Antibody recognition of a Leuconostoc plasmid pRiA4b ORF-3 family protein

A tyrosine, with its broad ring and polar tip, stood among the aliphatic and charged side chains of one site on the plasmid pRiA4b ORF-3 family protein from Leuconostoc. An antibody Fv directed at this site was varied by mutation, and each variant was compared with the incumbent, the best design up to that point. All structures and binding outcomes described here were computed, and none was measured.

Target sequence: MAEHTIYEIEAQLNDFKPTIRRRFIINGERSLAYLGYTLMAMFEMSGSHLFEFNDTVTILKDYSKKITFAIPTPNDSGPLASEIYNVFTNKIKTSLRDKDDTLNFVYDYGDAWEISLTVVNVEKKDISLQKIPFVSNGDGFGIIENIGGTHGLEDYAQAMKAGKGEAFDMYHNWLGDNLPDMDHFDLDELNSYLKNEVGFLKQQYENANWA

Starting heavy-chain (VH) and light-chain (VL) sequences: VH: QVQLVQSGAEVKKPGASVKVSCKASGYTSDFKFISWVRQAPGQGLEWMGVISPLDWAVYAQKLQGRVTMTTDTSTSTAYMELRSLRSDDTAVYYCARLKGDSFDVWGQGTTVTVSS VL: DIQMTQSPSSLSASVGDRVTITCRASEDVSNLLSWYQQKPGKAPKLLIYAASKLQTGVPSRFSGSGSGTDFTLTISSLQPEDFATYYCQQISSEITFGQGTKLEIK

Residues are numbered sequentially along each chain. In the starting model, that tyrosine, target Y63, lay against heavy-chain W56 and V58. Heavy-chain F33 covered target V57 and I59, while light-chain I91 and I95 met target L60. Heavy-chain K32 rested against target R97 and formed a salt bridge with target D98.

The heavy-chain variant V50Y+V58Y was predicted to bind more weakly than the starting design. The valines had touched target I59 and Y63, respectively, and with tyrosines in their place the complex could not be modelled reliably. The rings may have crowded the interface, although neither could be blamed individually.

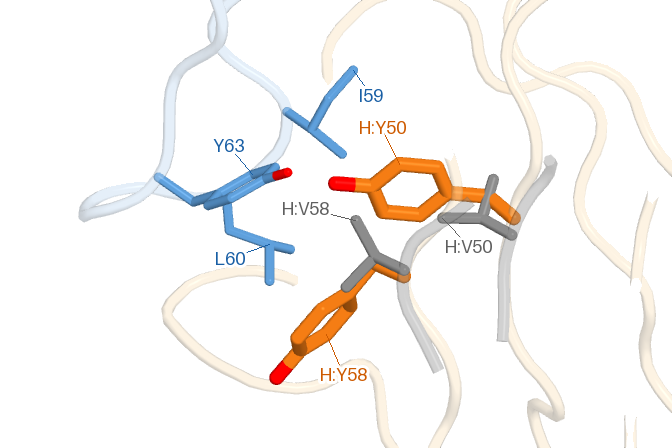
Heavy-chain V50Y+V58Y near target I59, L60 and Y63, with old side chains in gray, new ones in orange and target residues in blue. Here and below, any dashes link polar atoms that lie close in one sampled model; the discussion ignores those that don't recur across predictions.

Heavy-chain W56Y+light-chain S92D came out ahead in the prediction and became the incumbent. The tyrosine gave up the tryptophan's contacts with target V57 and I67, kept I59, Y63 and K65, and hydrogen-bonded to the backbone of S64. The aspartate retained the backbone hydrogen bond to target K61 and added a salt bridge to it. Elsewhere, heavy-chain W47 and V50 reached target L60 and heavy-chain Y27 reached target K124, while heavy-chain K32 lost its bridge to target D98. Either mutation, or both, could have supplied the gain.

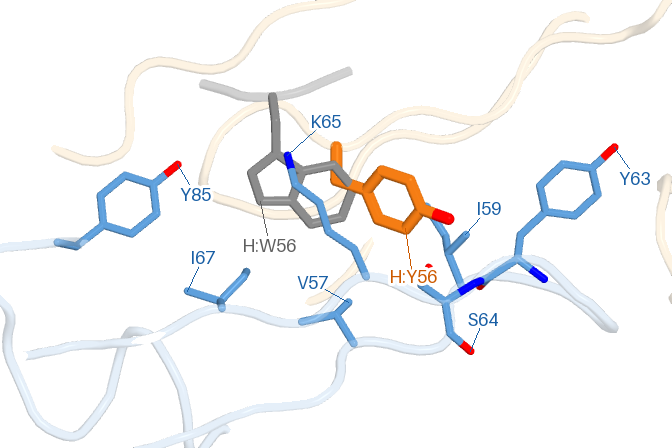
Heavy-chain W56Y near target I59, Y63, S64, K65 and I67.

Light-chain E94T was predicted to be helpful and was carried forward. The glutamate in CDR-L3 had only grazed target L60, whereas the threonine settled against target Y63. A compact, uncharged side chain bearing a methyl group probably suited this largely nonpolar spot better than a carboxylate did.

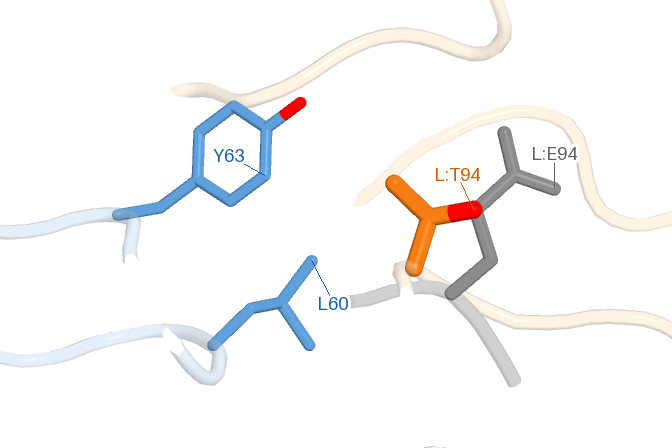
Light-chain E94T near target L60 and Y63.

Heavy-chain S52D fell far behind the incumbent in the prediction. The serine in CDR-H2 lay at the fringe of target V57 and I59, and the aspartate variant had no dependable placement. A charge beside these hydrocarbon side chains would probably have lost water without finding a partner.

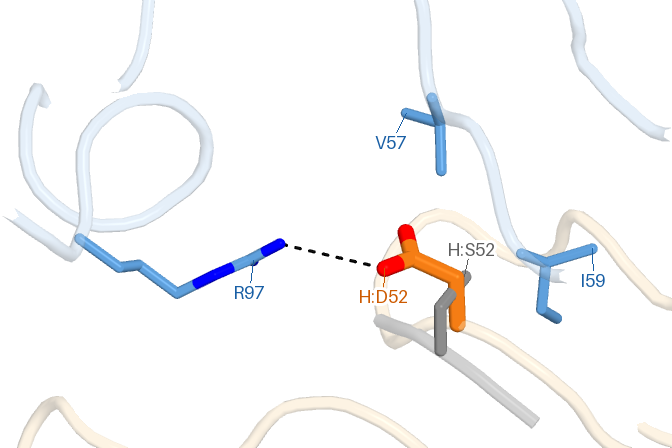
Heavy-chain S52D near target V57, I59 and R97.

Heavy-chain L54V was predicted to be harmless, but offered no advantage and was not kept. Like the leucine, the valine touched target I67, F69 and Y85. It lost target T94 and gained a backbone hydrogen bond with Y85, changes that may have offset each other.

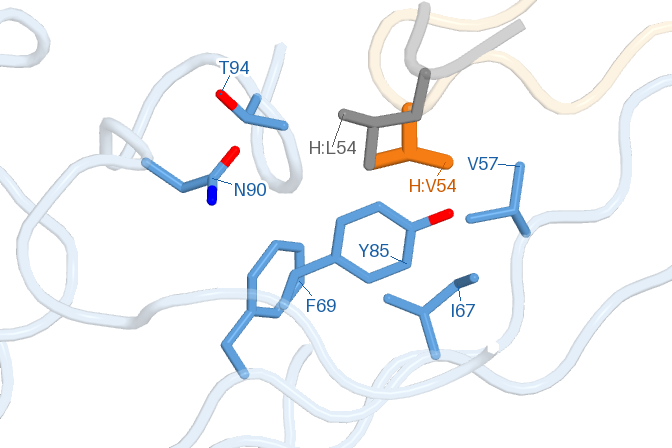
Heavy-chain L54V near target I67, F69, Y85 and T94.

Heavy-chain S52T+light-chain I95L was predicted to bind much more weakly. The serine had skirted target V57 and I59, and the isoleucine had rested against target L60. The variant gave no trustworthy arrangement in which to trace new contacts. Both mutations were conservative but altered branching, so a close steric fit at either position might explain the loss.

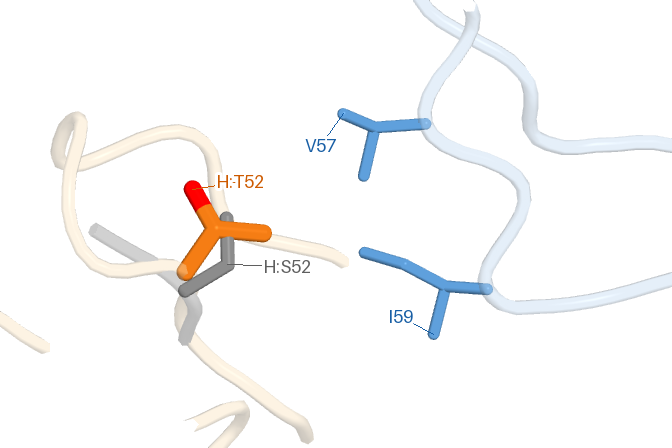
Heavy-chain S52T near target V57 and I59.

Heavy-chain Y56T was predicted to be very harmful. The tyrosine had spanned target I59, Y63, S64 and K65, and with threonine the docking became uncertain. Threonine also carries a hydroxyl, but was presumably too short to cover that surface or reach the S64 backbone.

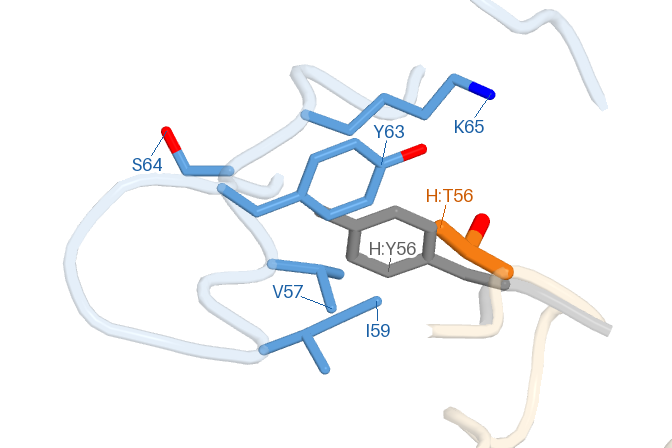
Heavy-chain Y56T near target I59, Y63, S64 and K65.

With heavy-chain Y56L, the variant came out behind in the prediction. The leucine touched target K65 and I67 but lost I59, Y63 and the hydrogen bond to S64. Heavy-chain V58 picked up target I59, while heavy-chain K32 lost its contact with target R97 and a salt bridge it had by then formed with target D101. Hydrophobic bulk apparently replaced only part of what the ring provided.

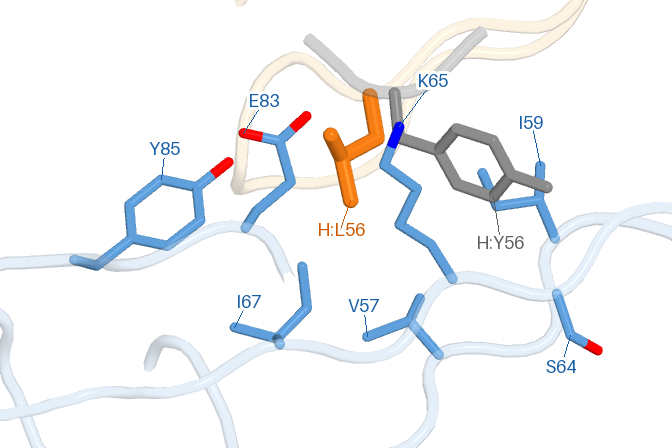
Heavy-chain Y56L near target I59, S64, K65 and I67.

Light-chain T94G was predicted to weaken binding greatly. It removed the side chain that had lain against target Y63, and no reliable complex emerged. Glycine may also have loosened CDR-L3, whose neighbouring residues held target L60 and K61.

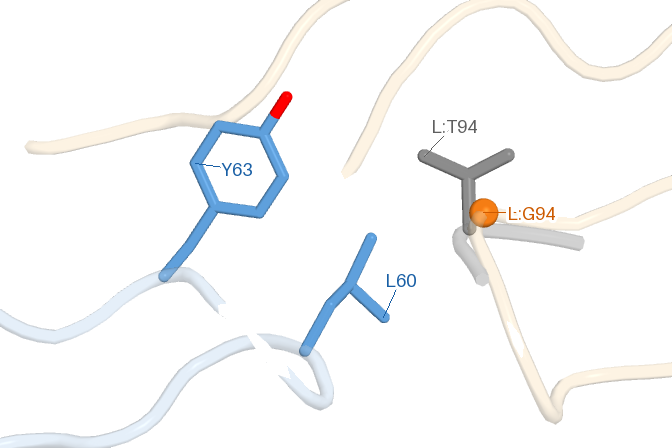
Light-chain T94G near target L60 and Y63.

Heavy-chain K32R came out level in the prediction, and the lysine stayed. The arginine remained against target R97 but exchanged the salt bridge with target D101 for a hydrogen bond to the backbone of target S95. Its positive charge also lay close to that of R97, so the new bond seemed to bring no net benefit.

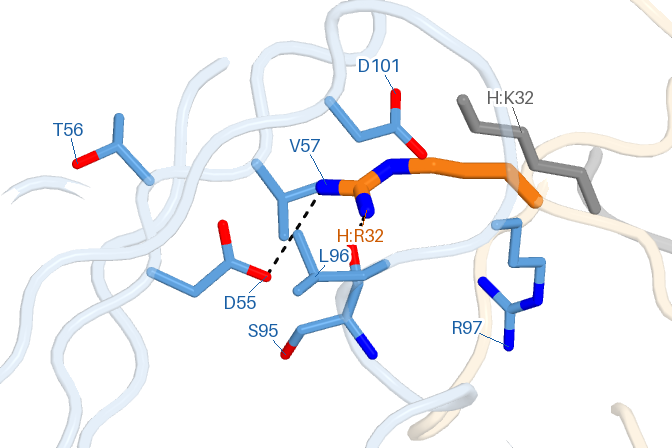
Heavy-chain K32R near target S95, R97 and D101.

Heavy-chain Y56T+light-chain D92Q was predicted to bind far more weakly. It removed both the ring beside target Y63 and the charge paired with target K61, leaving the binder's position unresolved. Because Y56T alone had fared similarly, the result said little about the glutamine.

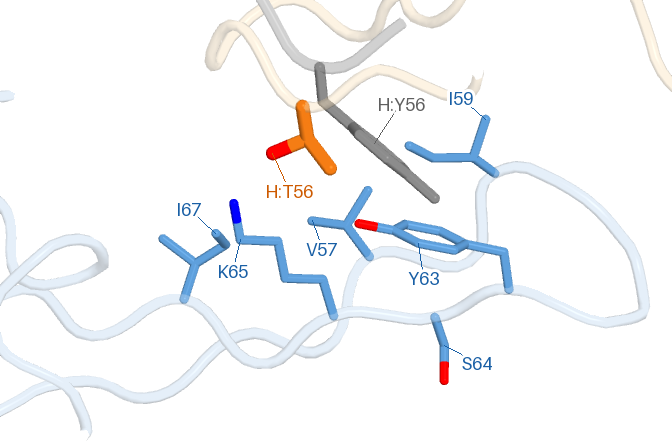
Heavy-chain Y56T, from the paired variant, near target I59, Y63, K65 and I67.

Heavy-chain Y56H was predicted to be strongly harmful, and its contacts could not be assigned with confidence. Histidine is aromatic, but smaller and more polar than tyrosine or tryptophan. It probably could neither cover target I59 and Y63 as well nor reproduce the tyrosine's bond to target S64.

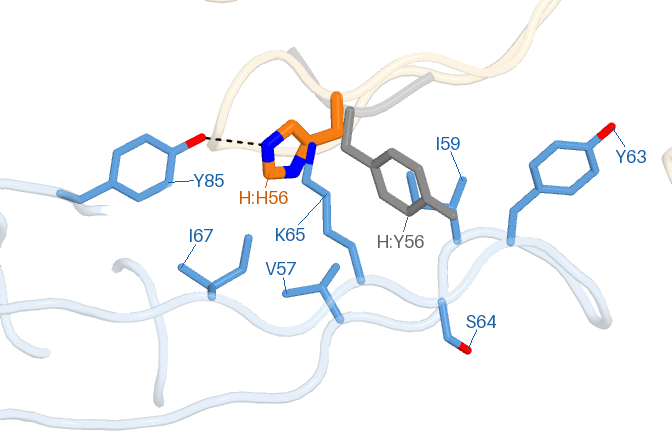
Heavy-chain Y56H near target I59, Y63, S64 and K65.

Heavy-chain F31P was predicted to bind more tightly and became the incumbent. The phenylalanine in CDR-H1 had made no lasting contact, whereas the proline's backbone hydrogen-bonded to target R97. Heavy-chain S29 gained a hydrogen bond to the R97 backbone, and heavy-chain T28 met target V122 and E123, although heavy-chain Y27 left target K124. Proline restricts the backbone, and may have set the loop in a more suitable shape.

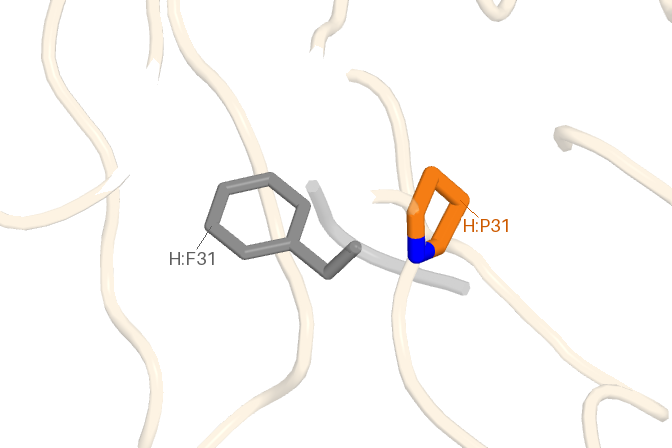
Heavy-chain F31P, with no target residue close enough to be drawn.

Heavy-chain P53N+L54V came out behind in the prediction. The asparagine kept the proline's contact with target R97 and hydrogen-bonded to the backbone of target T94. The valine retained target I67 and made a backbone hydrogen bond with Y85, but lost the leucine's nonpolar contacts with F69, Y85 and T94. Heavy-chain S52 also parted from target I59. Since L54V had been neutral in an earlier incumbent, losing the proline's rigidity was a plausible cause, though P53N was never tried alone.

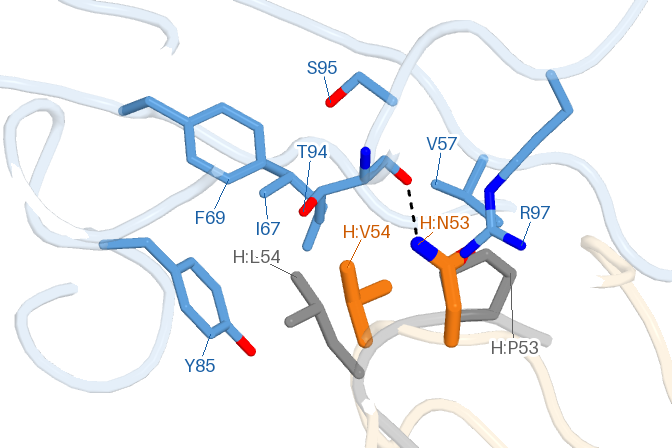
Heavy-chain P53N+L54V near target I67, F69, Y85, T94 and R97.

Heavy-chain S29F+K99H was predicted to be helpful, and both mutations were retained. The phenylalanine lost the serine's hold on target R97 and found no stable partner, while the histidine in CDR-H3 only brushed target D98, with which the lysine had formed a salt bridge. Elsewhere, heavy-chain D30 gained contact with target R97, heavy-chain K32 bonded to the target S95 backbone, and heavy-chain T73 in the framework reached target K93. Heavy-chain T28, S52 and P53 lost contact with target V122, I59 and R97, respectively. The mutated residues' own contacts did not explain the gain, which may have come from this rearrangement and could not be credited to either alone.

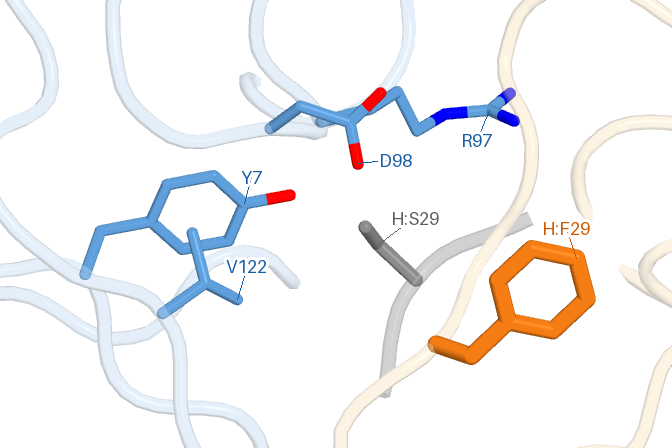
Heavy-chain S29F near target R97, D98 and V122.

Heavy-chain V58H finished far behind in the prediction. The valine had fitted against target L60 and Y63, and the histidine variant lacked a well-defined binding mode. As with the earlier variant carrying tyrosine here, a ring may have been too bulky for the space.

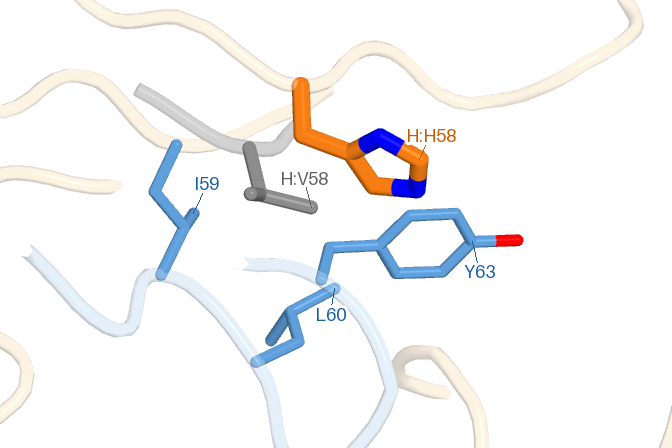
Heavy-chain V58H near target I59, L60 and Y63.

The best design overall combined heavy-chain S29F+F31P+W56Y+K99H with light-chain S92D+E94T. It came out far ahead of the starting design in the prediction, with a confidently modelled interface.

Final sequences: VH: QVQLVQSGAEVKKPGASVKVSCKASGYTFDPKFISWVRQAPGQGLEWMGVISPLDYAVYAQKLQGRVTMTTDTSTSTAYMELRSLRSDDTAVYYCARLHGDSFDVWGQGTTVTVSS VL: DIQMTQSPSSLSASVGDRVTITCRASEDVSNLLSWYQQKPGKAPKLLIYAASKLQTGVPSRFSGSGSGTDFTLTISSLQPEDFATYYCQQIDSTITFGQGTKLEIK

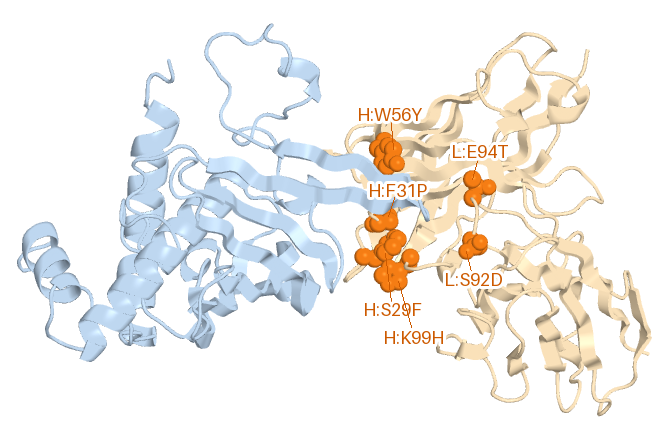
The whole final complex, with the target in pale blue, the binder in pale orange and side chains that differ from the start as orange spheres.

The predictions favored close nonpolar coverage of target V57, I59, L60 and Y63. Heavy-chain position 56 called for a large aromatic side chain, with tyrosine also bonding to the target backbone. Compact side chains suited the positions around it: valine at heavy-chain 50 and 58, serine at heavy-chain 52 and threonine at light-chain 94. Heavy-chain F33 and W47 and light-chain I91 and I95 completed this core, while either leucine or valine at heavy-chain 54 served the patch around target I67, F69 and Y85.

At the edges, the favored design placed light-chain D92 against target K61 and heavy-chain D30 against target R97, with proline at heavy-chain 31 and a long basic side chain at 32. The predictions argued against a charge at heavy-chain 52, a ring at heavy-chain 58, glycine at light-chain 94, and threonine, leucine or histidine at heavy-chain 56. New hydrogen bonds did not guarantee a predicted gain, particularly when nonpolar contact was lost with them.